# Side-chain replacements in a nanobody against an Lrp/AsnC family regulator

The target was an Lrp/AsnC family transcriptional regulator from an uncultured Duncaniella species.

Target sequence: KFEVEIIQKHLTVQMYDMAVLNAEKLECGFIAFCYLKLKQHTRENAMRIMEAVQNIPEIAECYNISGDYDFLLKIYTRDMKSYQKFLLRILGDLDCIGSLNSSFVLGEVKNTHLLPLPEQ

Starting nanobody, numbered sequentially rather than by an antibody scheme: QVQLVESGGGLVQPGGSLRLSCAASGFDVGDSTMGWYRQAPGKQRELVARFSIGEPPEYADSVKGRFTISGDNAKNTVYLQMNSLKPEDTAVYYCNAILQSPGSGNQVNVYWGQGTQVTVSS

Backbone model:
């Protein structure tokens, strides 16, 4: 019964369920992906990042990744200036960070929260 | 290649003054965000003062009016003038540099000095 009500609301209020928070309407229209490299590749330093990000509201997503960087962060701020101030705060507060590289979202090409279904 | 060398720490009486220096090599301090942080035993490292290009200096509330960050581009050195020192200012003071990596406009690198001890006691 509850699931039937959700499905019916989906048809009626696609703007609710399709309104994955519009960052521009909330004055958080600046999106950056930040690749973070630890100063040293230790479990202690990795845990410090994982704990810290839980309490940082600008960081919407954080992934431990392979390759030349250790973490990938998705960050929402008001504008580029706010992003730069955010970075300075984080880099000073977390001395386990050695470097980072930012990539800014110029436009959203595809964003679905649906996983592909297995082929049958 | 990038190095930060702090100096000027020491023992001083309450109400006294010290001037910390951070000599940088391998980059120009005038093109960087430079800062001073401190860490007392058993406490987290905290910002004391920071200078970013195009912005006024930023200070922790606990040091405003007493500490001044400044720079000398000819000597490639950043200073922290500490006046009216208090026992709670006792800490290891670290110089910090945040600079843009050559060849990448979006990458920054973070460097720290080894620290200099400041002790304020009678």
């Amino acid at each position: 019964k509850f699931e039937v009500e959700i499905i019916q609301k989906h048809l009626t209020v696609q703007m609710y369920d399709m309104a994955v928070l519009n960052a521009e309407k909330l004055e958080c229209g600046f999106i950056a992906f930040c690749y973070l490299k630890l100063k040293q590749h230790t479990r202690e330093n990795a845990m410090r990042i994982m704990e810290a990000v839980q309490n940082i509201p600008e960081i919407a997503e954080c992934y431990n990744i392979s390759g030349d960087y250790d973490f990938l962060l998705k960050i929402y701020t008001r504008d580029m200036k706010s992003y730069q101030k955010f970075l300075l705060r984080i880099l000073g507060d977390l001395d386990c960070i050695g470097s980072l590289n930012s990539s800014f979202v110029l436009g959203e090409v595809k964003n679905t929260h649906l996983l592909p279904l297995p082929e049958q | 290649q990038v190095q930060l060398v702090e100096s000027g720490g020491g023992l001083v009486q309450p109400g006294g003054s010290l001037r910390l220096s951070c000599a940088a090599s391998g980059f120009d301090v005038g093109d960087s965000t430079m800062g001073w942080y401190r860490q007392a035993p058993g406490k987290q490292r905290e910002l004391v003062a920071r200078f970013s290009i195009g912005e006024p200096p930023e200070y922790a509330d606990s040091v405003k009016g007493r500490f001044t960050i400044s720079g000398d581009n000819a000597k490639n050195t950043v200073y922290l003038q500490m006046n009216s020192l208090k026992p709670e200012d006792t800490a290891v003071y670290y110089c910090n540099a945040i600079l843009q990596s050559p060849g990448s406009g979006n990458q920054v690198n973070v460097y720290w000095g080894q620290g200099t001890q400041v002790t304020v006691s009678s």

All structures and changes in binding described here came from computation, not experiment.

## Glutamine 107 to valine

With glutamine 107 to valine, in CDR3, the nanobody was predicted to bind about as tightly as the starting design. The glutamine had hydrogen-bonded to the target's Tyr69 and rested against its Asn101. In a shifted pose, valine kept the Asn101 contact but could not form the hydrogen bond, which suggested that the bond was dispensable. The starting design remained the incumbent, the best design so far.

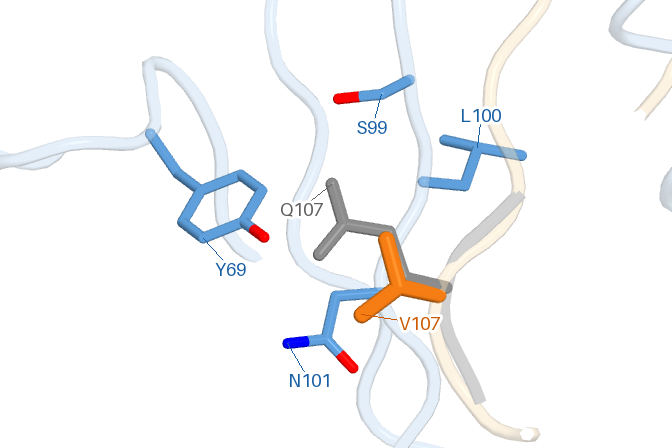
Glutamine 107 to valine near target Tyr69 and Asn101, with the old side chain in gray, the new one in orange and target residues in blue. In every panel, a dashed line is a polar contact in that particular model; only those that persist from model to model count as bonds in the text.

## Asparagine 106 to isoleucine, glutamine 107 to isoleucine and valine 110 to threonine

Together, asparagine 106 to isoleucine, glutamine 107 to isoleucine and valine 110 to threonine were predicted to be detrimental to binding. In the incumbent, this stretch of CDR3 ran along a target strand. The binder's Asn106 and Val110 made backbone hydrogen bonds with target Ser102 and Gly98, respectively, and the Asn106 side chain also bonded to the Ser102 backbone.

The variant could not be placed reliably on the target and was dropped. Losing the asparagine's amide may have hurt, but no single replacement could be blamed.

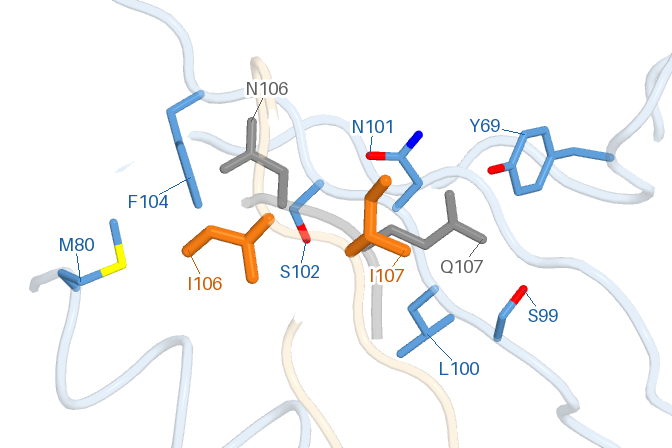
Asparagine 106 to isoleucine and glutamine 107 to isoleucine, with target Tyr69, Asn101 and Ser102.

## Valine 108 to arginine

With valine 108 to arginine, the binder likely ranked alongside the incumbent in affinity. This CDR3 valine had both leaned on the target's Leu100 and hydrogen-bonded to it, backbone to backbone. Arginine preserved the backbone bond and exchanged the packing for a hydrogen bond to target Gln84. The polar gain may simply have offset the nonpolar loss, and valine stayed.

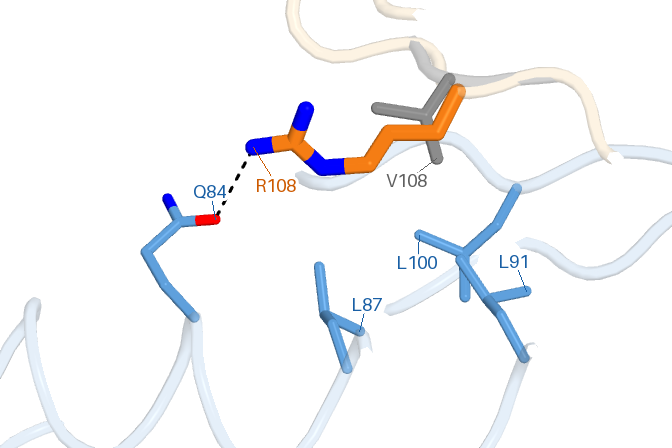
Valine 108 to arginine among target Gln84, Leu87, Leu91 and Leu100.

## Glutamine 107 to arginine

Glutamine 107 to arginine yielded a far looser binder in the prediction. The glutamine had contacted target Tyr69 and Asn101, but no trustworthy arrangement of the complex emerged with arginine, so there were no new contacts to compare. Since valine had been tolerated, the loss of glutamine seemed a less likely cause than arginine's length or positive charge. The variant was discarded.

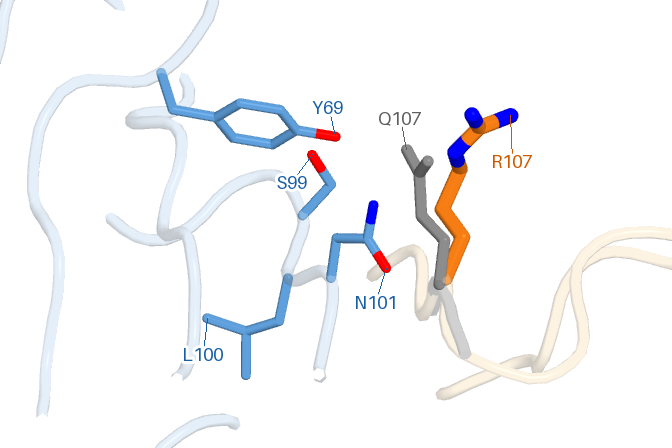
Glutamine 107 to arginine beside target Tyr69, Ser99 and Asn101.

## Valine 108 to histidine

Valine 108 to histidine was likely an improvement in binding. Histidine retained the backbone bond to target Leu100, while its side chain settled against Leu87 and Leu91 on the target helix instead of against Leu100. A flat, compact ring plausibly fitted these leucines better than a short valine or a flexible, charged arginine. This variant became the incumbent.

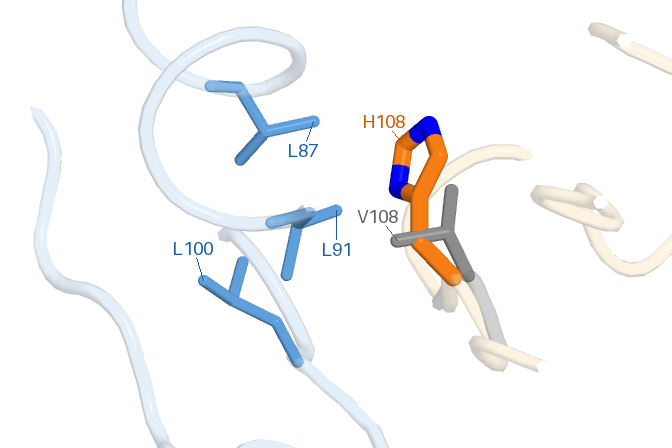
Valine 108 to histidine with target Leu87, Leu91 and Leu100.

## Threonine 33 to tyrosine

Threonine 33 to tyrosine, in CDR1, was predicted to stabilize the complex. Both side chains lay against the target's Leu88, but an aromatic ring offers a leucine a broader surface. Elsewhere, the binder's Tyr37 gained a hydrogen bond to target Asp93, and its Arg50 gained a salt bridge to Asp93 and contact with target Arg89. The benefit could have come from the ring, from these adjustments, or from both. Tyr33 was carried forward with His108.

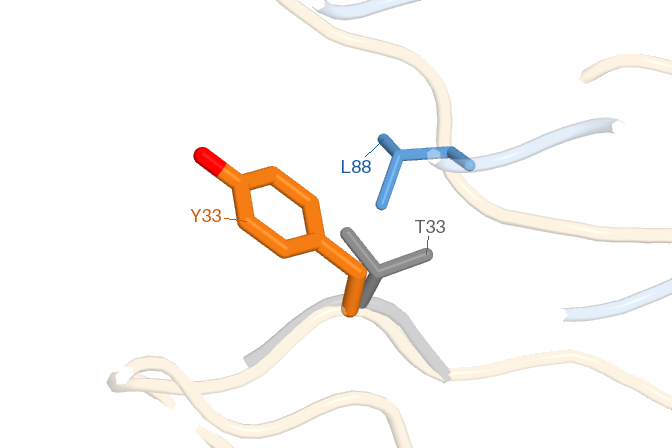
Threonine 33 to tyrosine at target Leu88, with the old binder laid onto the new pose.

## Valine 110 to asparagine

With valine 110 to asparagine, the nanobody was predicted to bind more tightly than the incumbent. Asparagine kept this CDR3 position's packing against target Leu91 and Gly98 and its backbone bond to Gly98. It added hydrogen bonds to the backbone of target Leu91 and Ile97, which suggested that its amide satisfied polar groups that valine could not.

The pose moved, and the binder gave up the hydrogen bonds from Tyr37 to target Asp93 and from Gln107 to target Asn101, as well as the contact of His108 with target Leu91. Even so, Asn110 joined the incumbent.

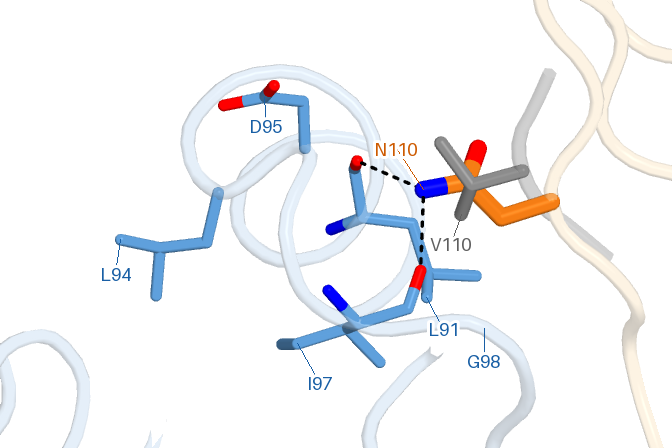
Valine 110 to asparagine near target Leu91, Ile97 and Gly98.

## Isoleucine 53 to serine

Isoleucine 53 to serine, in CDR2, was likely neutral for binding. Isoleucine had rested on target Gln84 and Leu88, whereas the smaller serine only grazed Gln84. The binder shifted, and its Tyr33 picked up a hydrogen bond to Gln84. That bond may have compensated, or the isoleucine's packing may have mattered little. The incumbent kept Ile53.

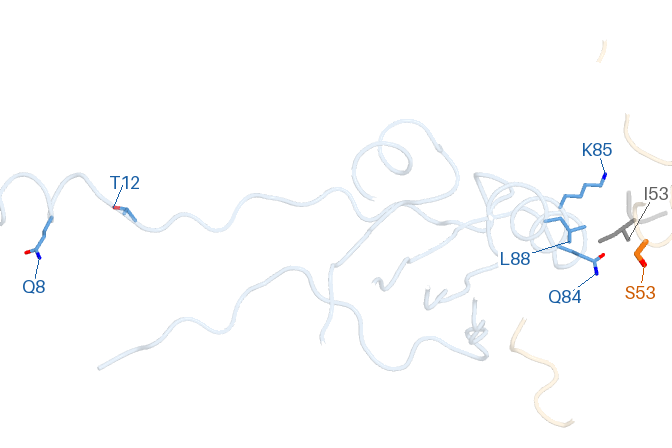
Isoleucine 53 to serine near target Gln84, Lys85 and Leu88.

## Serine 32 to alanine, phenylalanine 51 to tyrosine and isoleucine 98 to methionine

With serine 32 to alanine, phenylalanine 51 to tyrosine and isoleucine 98 to methionine, predicted affinity fell far below the incumbent's. In CDR1, position 32 lost a faint contact with target Leu11. In CDR2, Phe51 had lain against target Ile7, while tyrosine only brushed target Leu88. In CDR3, methionine met target Leu88 and Leu91, as isoleucine had.

The pose changed, and the binder's Asn110 stopped packing against target Gly98. New hydrogen bonds from its Arg50 to the target Leu88 backbone and from its Gln107 to target Asn101 did not rescue the variant. Disturbed nonpolar packing was a possible cause, but the effects of the replacements could not be separated, and none was kept.

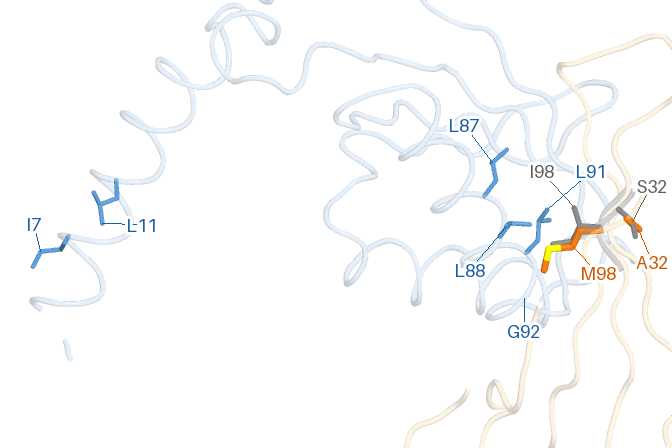
Isoleucine 98 to methionine and serine 32 to alanine, with target Ile7, Leu11, Leu88 and Leu91.

## Glycine 30 to leucine

Glycine 30 to leucine, in CDR1, yielded a binder predicted to match the incumbent. Glycine had only skimmed target Ile7 and His10. In a shifted pose, leucine nestled against target Ile6 and Ile7. This was a sensible pairing of nonpolar side chains, and the contacts did not explain why it brought no gain. Glycine stayed.

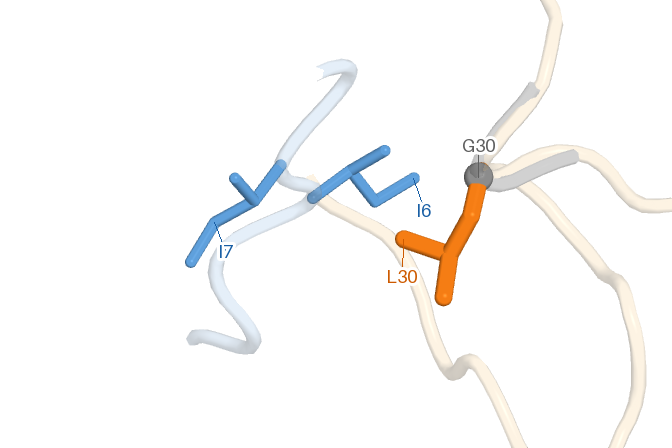
Glycine 30 to leucine beside target Ile6 and Ile7.

## Isoleucine 53 to leucine

Isoleucine 53 to leucine was likely a wash for binding. The pose shifted, and leucine held no lasting contact with the target, where isoleucine had met Gln84 and Leu88. Taken with the serine result, this suggested that packing from position 53 contributed little. The incumbent was unchanged.

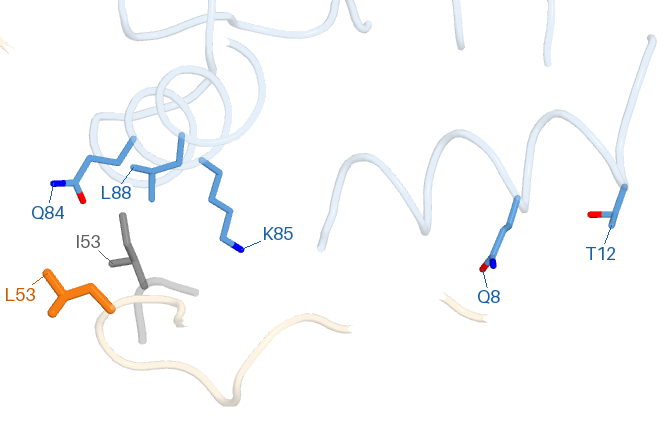
Isoleucine 53 to leucine near target Gln84 and Leu88.

## Aspartate 31 to asparagine, serine 104 to asparagine and glutamine 107 to valine

In combination, aspartate 31 to asparagine, serine 104 to asparagine and glutamine 107 to valine were predicted to stabilize the complex. Position 31, in CDR1, lost its hydrogen bond to target His10, and position 104, in CDR3, had no consistent target contact before or after. Position 107 exchanged a hydrogen bond to target Tyr69 for packing against target Asn101, and the pose shifted.

These contacts offered no clear reason for the gain. Valine suits strand-like backbones, but it had been neutral alone in the starting design, so it could not be given the credit. All three replacements entered the incumbent.

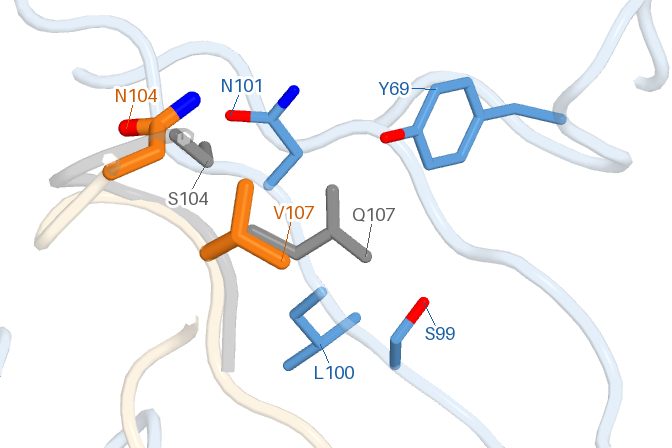
Glutamine 107 to valine and serine 104 to asparagine, with target Tyr69 and Asn101.

## Glycine 30 to asparagine

With glycine 30 to asparagine, the nanobody was expected to bind much as the incumbent did. Neither residue held a persistent contact with the target. Like the leucine result, this suggested a tolerant position at the edge of the interface, and glycine was retained.

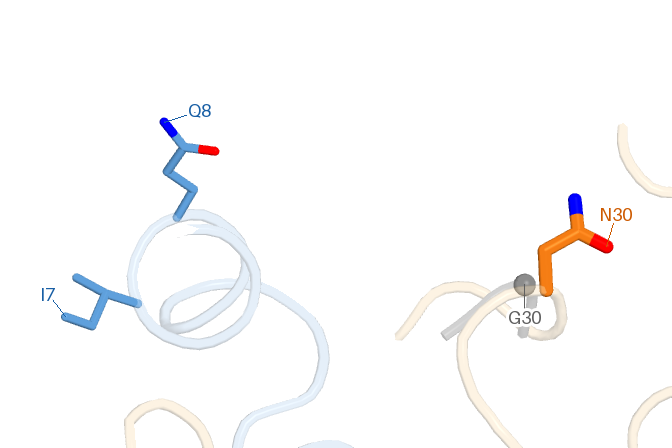
Glycine 30 to asparagine near target Ile7 and Gln8.

## Serine 101 to aspartate

Serine 101 to aspartate, in the binder's CDR3, was likely neutral for binding. Neither side chain engaged the target consistently, so the new charge apparently had no partner there. The pose moved and the binder's Arg50 formed a salt bridge with target Asp93, without a net benefit. The replacement was not adopted.

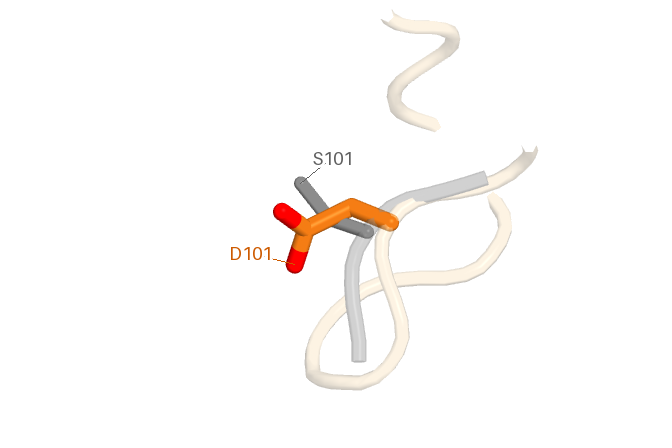
Serine 101 to aspartate, with no target residue close enough to be drawn.

## Isoleucine 53 to tyrosine

With isoleucine 53 to tyrosine, the binder likely ranked level with the incumbent in affinity. By this stage isoleucine only grazed target Gln84, and the larger tyrosine made just glancing contact with target Lys81 and Gln84. Small, aliphatic and aromatic replacements had now all made little predicted difference here, and isoleucine stayed.

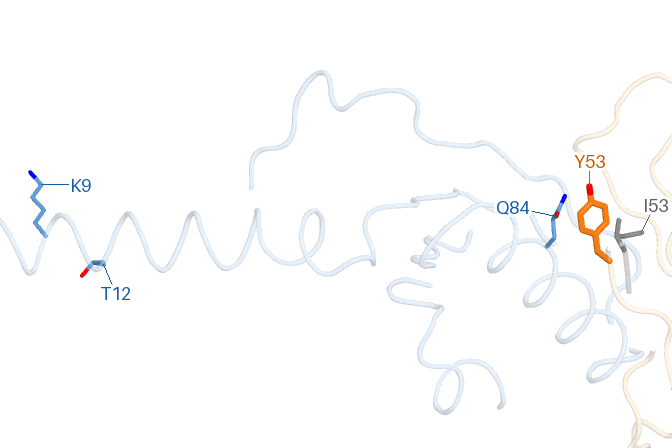
Isoleucine 53 to tyrosine near target Lys9, Thr12 and Gln84.

## The final design and what the target favored

The best design overall carried Asn31, Tyr33, Asn104, Val107, His108 and Asn110. It was predicted to bind far better than the starting nanobody, and its interface was modelled with confidence.

Final sequence: QVQLVESGGGLVQPGGSLRLSCAASGFDVGNSYMGWYRQAPGKQRELVARFSIGEPPEYADSVKGRFTISGDNAKNTVYLQMNSLKPEDTAVYYCNAILQSPGNGNVHNNYWGQGTQVTVSS

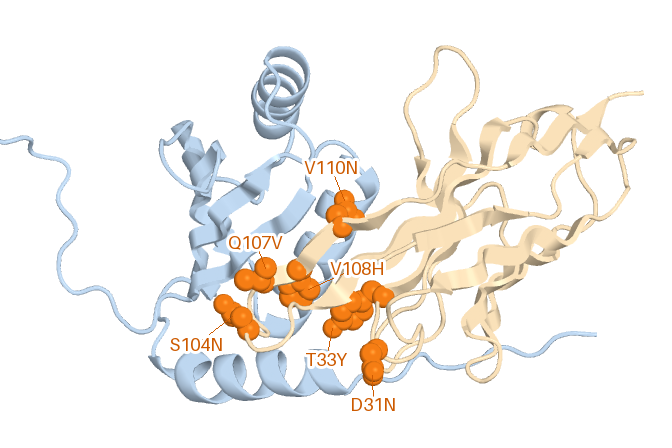
The whole final complex, with the target in pale blue, the binder in pale orange and the side chains that differ from the start as orange spheres.

The predictions favored a CDR3 paired with the target strand, through backbone bonds from binder positions 106, 108 and 110 to target Ser102, Leu100 and Gly98. They favored a compact histidine ring at 108, against target Leu87, and an asparagine at 110, whose amide reached the backbone of target Leu91 and Ile97. Position 107, beside target Asn101, accepted glutamine or valine.

On the target helix, they favored tyrosine at binder position 33, which covered Leu88 and hydrogen-bonded to Gln84. The binder's Ile98 supplied nonpolar contact with target Leu88 and Leu91, and its framework aromatics Tyr37 and Trp112 lay against target Gly92. Around these, the binder's Arg45 and Glu55 formed salt bridges with target Asp95 and Lys85, although these charges were never varied.

The replacements tried at binder positions 30, 53 and 101 brought no predicted gain. The predictions argued most clearly against arginine at 107. They also disfavored the combined changes at 106, 107 and 110 and, strongly, those at 32, 51 and 98, without showing which member of either set did the harm.